# Fitting a nanobody to the putative mRNA interferase YoeB

One glutamate stood out at this site on YoeB, a putative mRNA interferase from an Acidobacteriota bacterium. It sat in a helix, where all three complementarity-determining regions (CDRs) of the starting nanobody reached it. All structures and outcomes described here were computed, and none was measured.

Target: MSHKNTLSFNHNTQKDPVFQPEFKDDLKYWVKTDRKTAVRVFRLIESVMRDPYQGMGKPVILKSLGSAILSRRITQEHRLVYVVVNDQIVFAQARYLY

Starting nanobody: QVQLVESGGGLVQAGGSLRLSCAASGFTLSSSINYWYRQAPGKEREWVAAIIGSLGITRYADSVKGRFTISRDNAKNTVYLQMNSLKPEDTAVYYCNVKLRPDPDGRGNYWGQGTQVTVSA

Folding the sequences together gives this model.
């Protein structure tokens, strides 16, 4: 309750997640091949849902691709890419650089 | 191998319409993120629109919302940009861009050579 300043993160807290088939395939890949990375991807999803613009994995707005397309670092070689669309957050991929 | 070829540009009066096409070969567009960019003389290249992944989620730059529509025909492996209510400030070379998925070359970022759009007052 008594957090320091204000709890003004309300603009994006009610968005629904949408998982592209490509993202689901990437998540299945991690579950089969690298369990620790799969767990990290789940934690990144949770962080994105709390605040798409701040949090775990050093969020980067992909300015050359529009202000609503963002990434989070999974590992040095892999990124989680997602798009903020009105009342949804669309998870596009969780493998490869972007 | 991987090619993107834009077409459909030209000269049009303000208020007019054009439809740009970006035909892709050497890969399948539908699982990728497909973009349109434009570059006016003396300006930096700017993003215009995107169509994202198999679900085809679309996004637009504020300057073109309500006037431009991005779409994709998976059978023809082609992305379109329908441009309506054109203004002189839309004058630019328009580029198709694709981020491949999966990316066998590790590059993942392919550009067409561009098509000129000129909107006269």
């Amino acid at each position: 309750m008594s957090h320091k300043n204000t709890l003004s993160f309300n603009h994006n807290t009610q968005k629904d997640p949408v998982f592209q088939p490509e993202f689901k395939d990437d998540l299945k890949y991690w579950v089969k091949t690298d369990r620790k990375t799969a767990v990290r991807v789940f934690r990144l999803i949770e962080s994105v849902m709390r605040d798409p613009y701040q949090g775990m994995g050093k969020p980067v707005i992909l300015k050359s691709l529009g202000s609503a397309i963002l990434s989070r670092r999974i590992t040095q070689e892999h990124r989680l890419v997602y798009v903020v669309v009105n009342d949804q957050i669309v998870f596009a991929q969780a493998r490869y650089l972007y | 191998q991987v090619q993107l070829v834009e077409s459909g540009g030209g000269l049009v009066q303000a208020g007019g319409s054009l439809r740009l096409s970006c035909a892709a070969s050497g890969f399948t567009l539908s699982s990728s993120i497909n973009y349109w960019y434009r570059q006016a003389p003396g300006k930096e290249r700017e993003w215009v629109a995107a169509i994202i992944g198999s679900l085809g989620i679309t996004r637009y730059a504020d300057s073109v919302k309500g006037r431009f529509t991005i779409s994709r025909d998976n059978a023809k492996n082609t992305v379109y940009l329908q441009m309506n209510s054109l203004k002189p400030e839309d004058t630019a070379v328009y580029y198709c861009n694709v981020k491949l998925r999966p990316d066998p070359d590790g590059r993942g970022n392919y550009w067409g050579q561009g098509t000129q759009v000129t909107v006269s007052a």

Numbering runs sequentially along each chain, without an antibody scheme. The glutamate was target E22, flanked by Q20, P21 and D26. The site also included nonpolar strand residues such as I69 and V83, a loop carrying L65, and a tail ending in Y98. Each step mutated the baseline, the best design up to that point.

## Step 1: S54R and R59W

Both mutations lay in CDR2. Binder S54 had hydrogen-bonded to target E22, made backbone hydrogen bonds with Q20 and E22, and rested against P21. Binder R59 had touched target V83.

The variant ranked worse and could not be placed reliably on the target. Either new side chain may have fitted poorly, but their effects could not be separated.

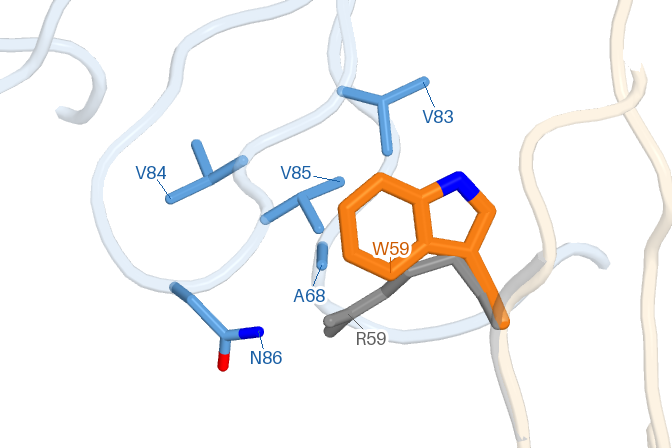
R59W overlaid on the baseline pose near target V83 and V85, with the old side chain gray, the new one orange and target residues blue. The close-ups each come from a single predicted structure, whose polar contacts are dashed; some don't hold up in repeat predictions, and the text doesn't count them.

## Step 2: S31N, G53Q and R59Y

Binder S31 in CDR1 had leaned on target E22. In CDR2, G53 had grazed target Q20 and E22, and R59 had met V83.

The calculation disfavored the combination, leaving its position uncertain. Replacing glycine beside CDR2's backbone hydrogen bonds might have crowded the loop, although G53Q was never tested alone.

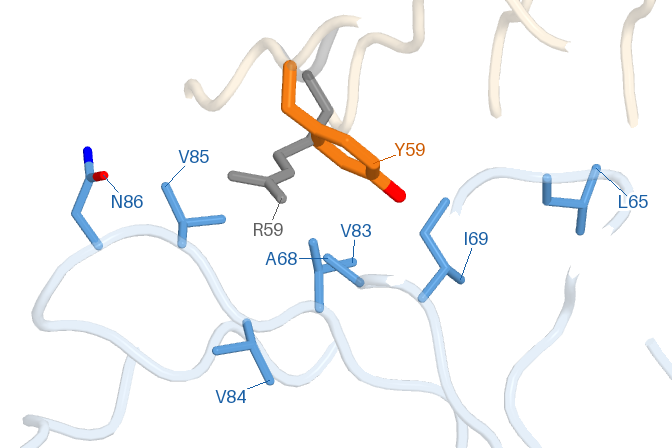
R59Y overlaid on the baseline pose near target I69, V83 and V85.

## Step 3: Y35F

Binder Y35 in CDR1 had packed against target L65. This mutation removed only its hydroxyl.

The ranking hardly moved, so the baseline stayed. F35 touched target L65 and I69, while binder Y37 gained a hydrogen bond to the L65 backbone and binder P102 met target Y96. The hydroxyl seemed dispensable, and the extra contacts brought no clear advantage.

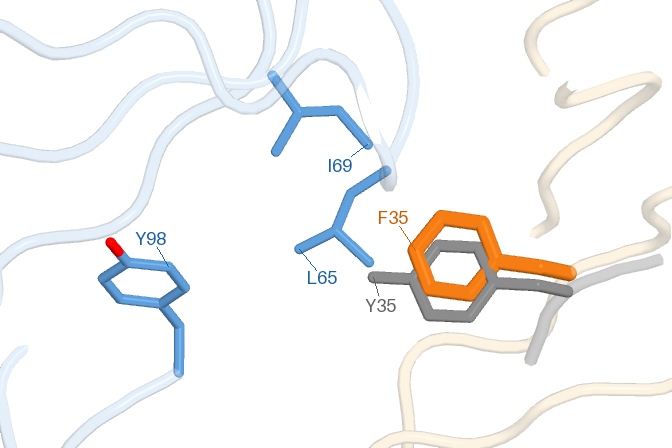
Y35F with target L65, I69 and Y98.

## Step 4: I52F, R101K and P104S

Binder I52 in CDR2 had contacted target I69 and formed a backbone hydrogen bond with Q20. In CDR3, R101 had lain against target E22, hydrogen-bonded to its backbone and formed a salt bridge with D26. Binder P104 had no persistent partner.

The predicted effect was negative, and no dependable arrangement emerged. Suspicion fell more naturally on the two contacting positions than on P104.

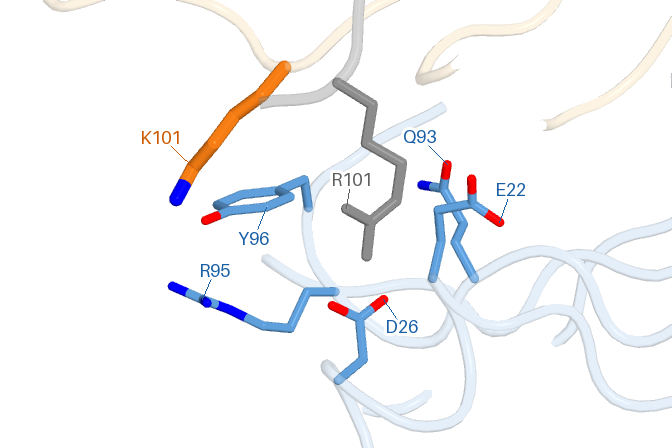
R101K overlaid on the baseline pose near target E22 and D26.

## Step 5: I52F and R101K

The same mutations at binder I52, beside target I69, and R101, beside target E22 and D26, were made with P104 left intact.

This pair also ranked worse, again without a trustworthy pose. P104S was therefore not needed for the decline, though the roles of phenylalanine and lysine remained entangled.

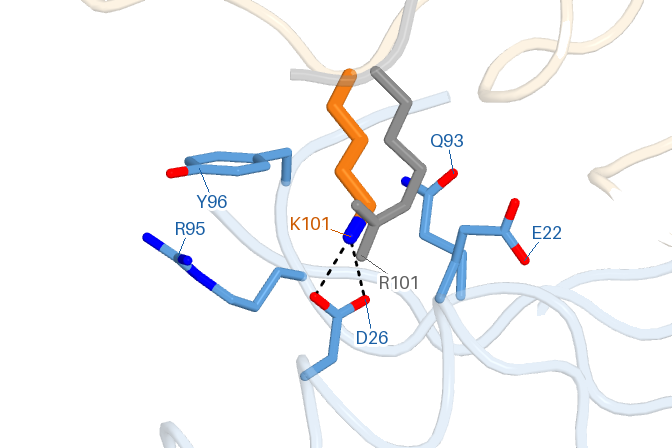
R101K with target E22, D26 and R95.

## Step 6: S31Y and L55H

Binder S31 had touched target E22. Binder L55 in CDR2 had covered target Q20 and P21 and made a backbone hydrogen bond with Q20.

The variant was disfavored, and its placement was unresolved. Histidine may have suited the proline surface less well than leucine, or tyrosine may have been too large beside E22.

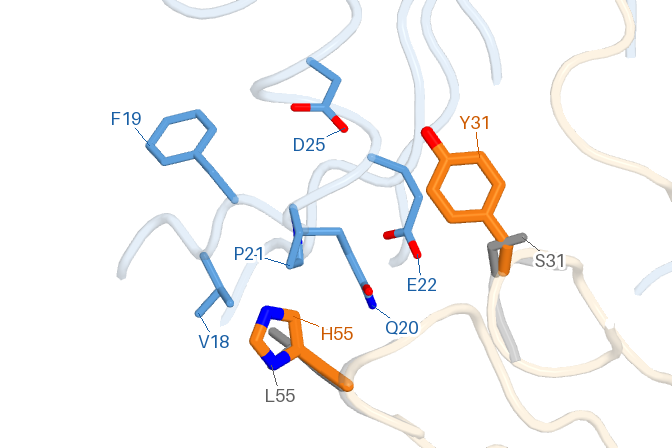
L55H and S31Y overlaid on the baseline pose near target Q20, P21 and E22.

## Step 7: L55Q and R101Q

Glutamine replaced both binder L55, which had rested on target Q20 and P21, and binder R101, the partner of target E22 and D26.

The design ranked worse and had no convincing pose. A neutral amide could supply neither leucine's nonpolar surface nor arginine's salt bridge, so either loss was a plausible cause.

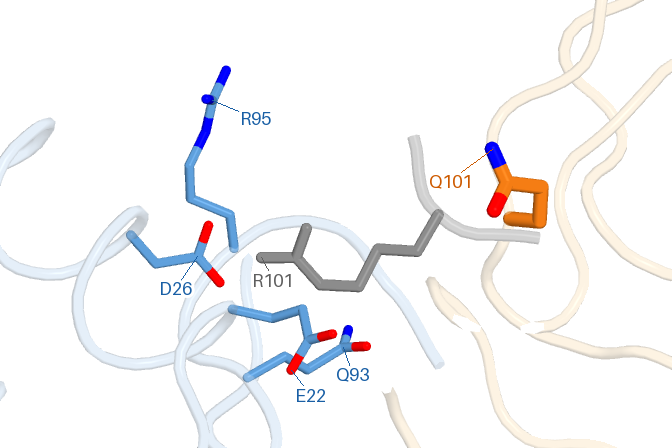
R101Q overlaid on the baseline pose near target E22 and D26.

## Step 8: R101K

Alone, this mutation kept the positive charge with which binder R101 had faced target E22 and D26.

Its predicted effect was negative, with the complex poorly defined. Charge alone apparently did not suffice. Arginine reaches farther than lysine, and its flat guanidinium group can donate hydrogen bonds in several directions, perhaps serving both target residues at once.

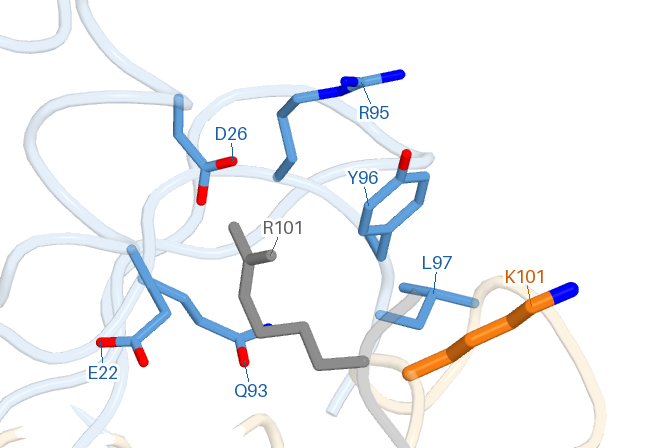
R101K overlaid on the baseline pose near target E22, D26 and Y96.

## Step 9: R101L

Leucine put a shorter, nonpolar side chain where binder R101 had engaged target E22 and D26.

The calculation disfavored it and gave no reliable placement. Together with the lysine result, this suggested that the acidic patch called for arginine's combination of reach, shape and charge.

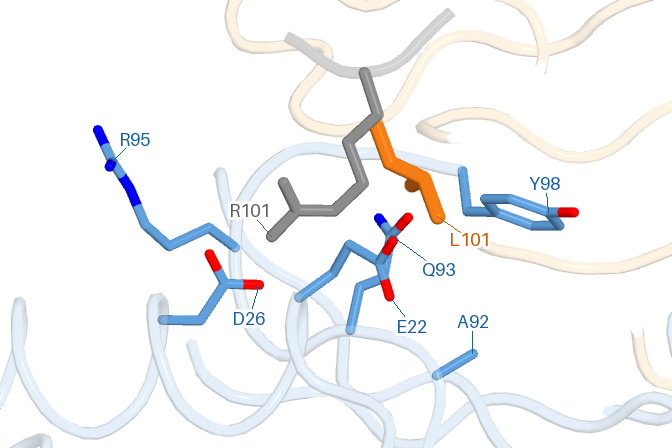
R101L overlaid on the baseline pose near target E22 and D26.

## Step 10: S31N

Binder S31, which had rested against target E22, became a somewhat larger polar residue.

The variant ranked about level and was not kept. N31 only brushed E22, suggesting that this contact contributed little. The decline in step 2 thus more likely involved G53Q or R59Y.

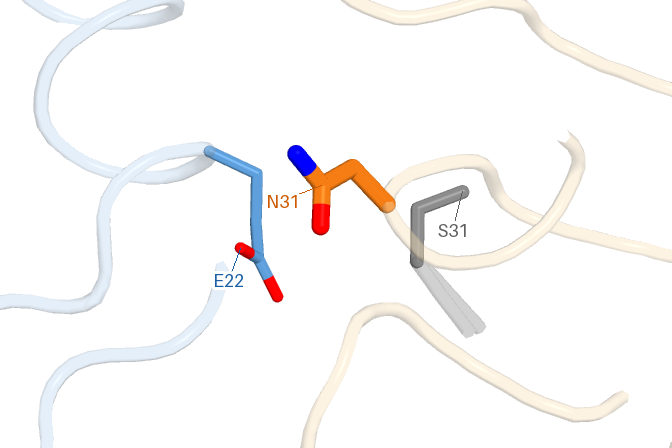
S31N with target E22.

## Step 11: L55K

Lysine introduced a charge where binder L55 had packed against target Q20 and P21.

It ranked worse, and the nanobody's position became uncertain. Histidine and glutamine here had also appeared in disfavored designs, albeit with other mutations. All three results fitted a preference for a nonpolar side chain over the proline ring.

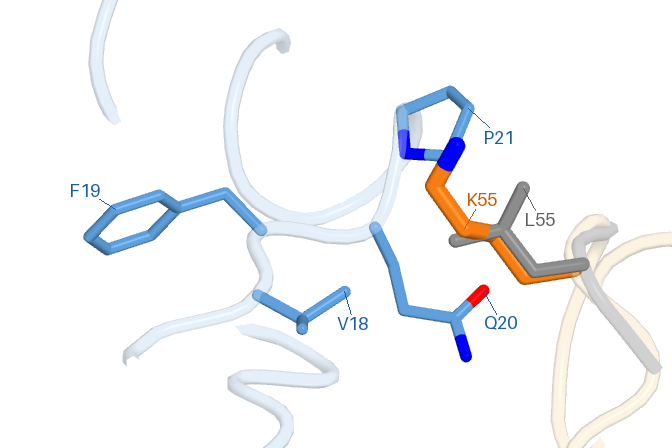
L55K overlaid on the baseline pose near target Q20 and P21.

## Step 12: Y35T

A small, branched threonine replaced binder Y35, whose ring had contacted target L65.

The predicted effect was positive, and this design became the baseline. T35 still touched L65, but the nanobody shifted on the target. Since phenylalanine had made no difference, shedding the ring may have let the surfaces settle together more comfortably.

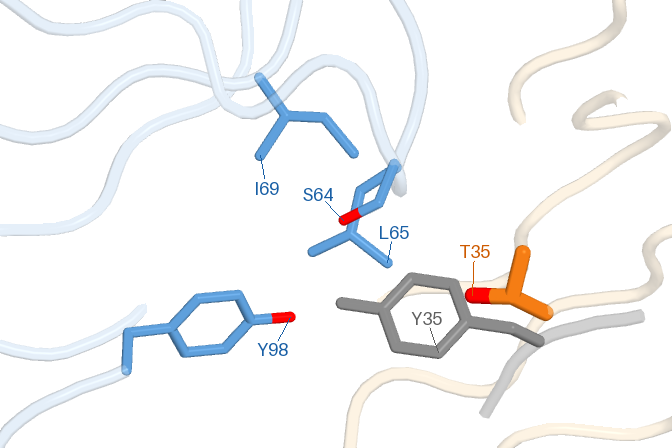
Y35T with target L65, I69 and Y98.

## Step 13: S54Y, R59I and P102L

In the new baseline, binder S54 retained its contacts with target Q20, P21 and E22. Binder R59 lay against target V83 and V85 and hydrogen-bonded to the V84 backbone, while P102 in CDR3 touched target Y96.

The predicted effect was neutral, and the mutations were dropped. Y54 lost serine's hydrogen bond to E22 but preserved the backbone bonds and the P21 contact. I59 met target I69 and V85, and L102 had no lasting partner. Position 54 could evidently hold a large residue, so bulk alone there was an unlikely explanation for step 1. Gains and losses may also have cancelled.

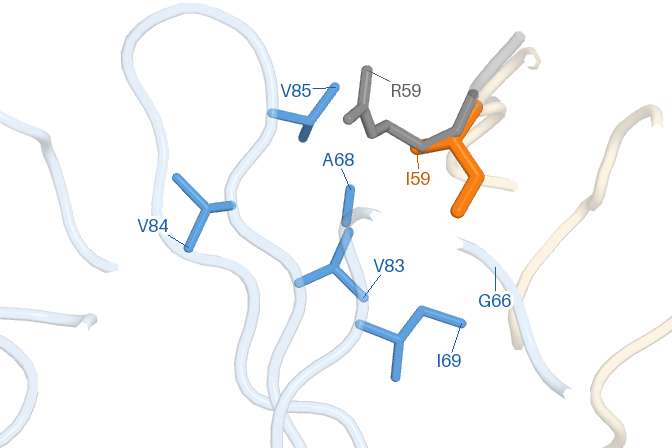
R59I with target I69, V83 and V85.

## Step 14: P102S

Binder P102 had packed against target Y96. Serine exchanged its rigid ring for a small polar group.

The ranking was essentially unchanged, and the baseline stood. S102 barely reached Y96, implying that the proline contact was not a major support.

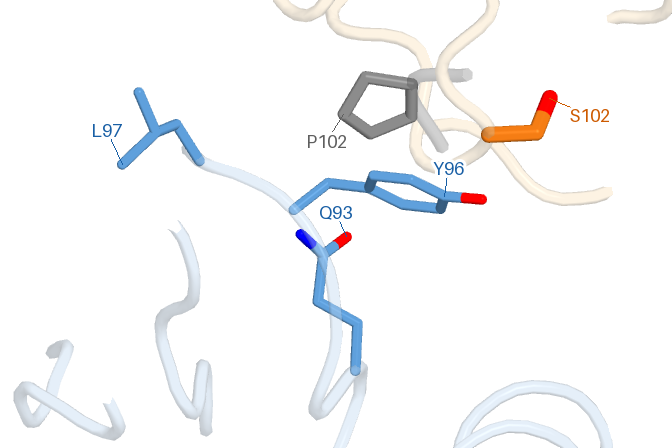
P102S with target Q93, Y96 and L97.

## Step 15: I33Y and D103G

Binder I33 in CDR1 had touched target Y98, whereas D103 in CDR3 had made no consistent contact.

The pair ranked far better and was carried forward. Y33 spread across target I69, A92 and Y98 and hydrogen-bonded to Q93, while binder I52 gained contact with target L65. G103 still had no steady partner. Tyrosine suited this mixed surface, offering a ring for packing and a hydroxyl for hydrogen bonding. It was the likelier contributor, but removing a negative charge or loosening CDR3 could also have helped, and neither mutation was isolated.

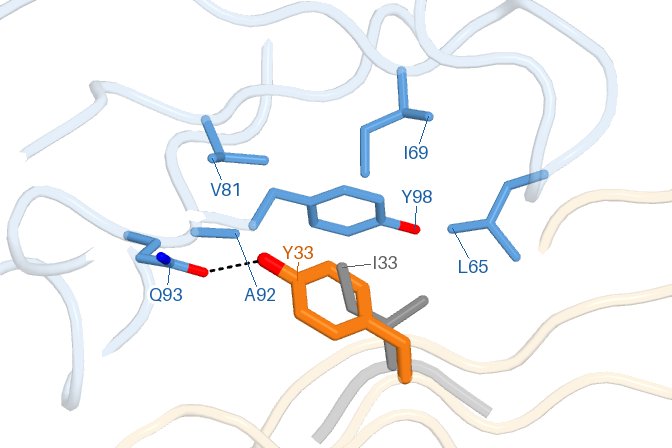
I33Y with target I69, A92, Q93 and Y98.

## Step 16: L100I, P102S and G103F

All three mutations lay in CDR3. Binder L100 and G103 had lacked stable contacts, while P102 had packed against target Q93 and Y96.

The calculation favored the combination, which became the baseline. I100 remained without a regular partner, S102 grazed target Y96, and F103 lightly touched Y96 and L97. Binder Y33 gained target V81, but T35 lost L65 and R101 lost its hydrogen bond to the E22 backbone. These contacts did not clearly explain the gain; a change in loop shape was one possibility.

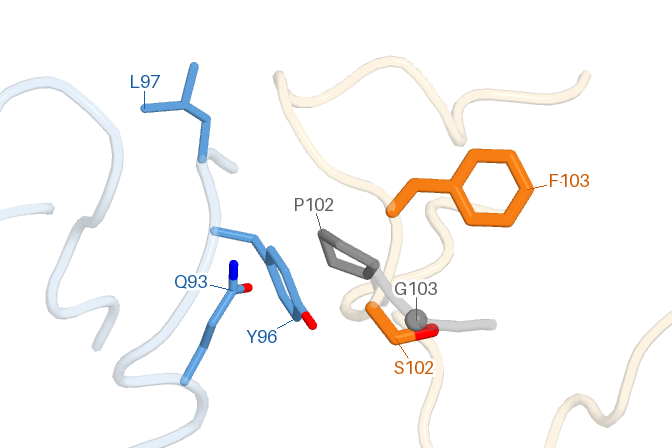
P102S and G103F with target Q93, Y96 and L97.

## The resulting design

The design from step 16 was the best overall. It carried I33Y, Y35T, L100I, P102S and D103F relative to the start and ranked far better, although its predicted interface was only moderately confident.

Final nanobody: QVQLVESGGGLVQAGGSLRLSCAASGFTLSSSYNTWYRQAPGKEREWVAAIIGSLGITRYADSVKGRFTISRDNAKNTVYLQMNSLKPEDTAVYYCNVKIRSFPDGRGNYWGQGTQVTVSA

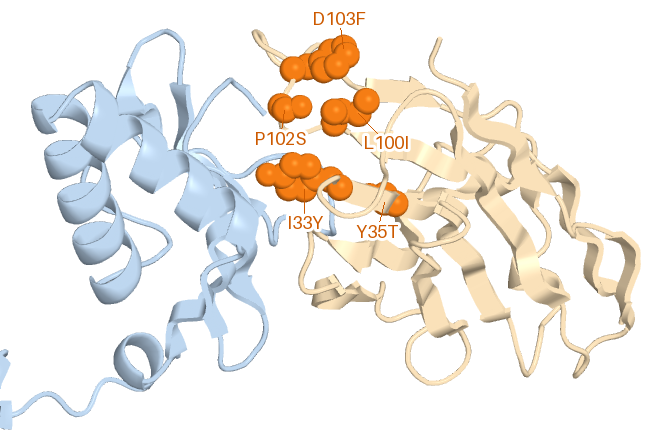
The whole final complex, with the target pale blue, the binder pale orange and side chains that differ from the start as orange spheres.

## What this target wants from a binder

At the helix, the predictions favored arginine at binder 101, against target E22 and paired with D26. They also favored nonpolar leucine at 55 over target Q20 and P21, with CDR2 residues 52, 54 and 55 maintaining backbone hydrogen bonds to the target.

Across the strands, the favored design placed tyrosine at binder 33, packing on target I69, V81, A92 and Y98 and hydrogen-bonding to Q93. Small threonine was preferred to an aromatic ring at 35. Binder W47, A50 and I52 gave target L65 nonpolar company, I57 and R59 met V90 and V85, and K99 and P104 held the tail at Y98 and Y96.

Binder positions 31 and 102 tolerated small polar replacements. The clearest changes to avoid were lysine or leucine at 101 and lysine at 55, each disfavored by the calculation on its own. Other mutations in the lower-ranked designs were tested only in combination and remained uncertain individually.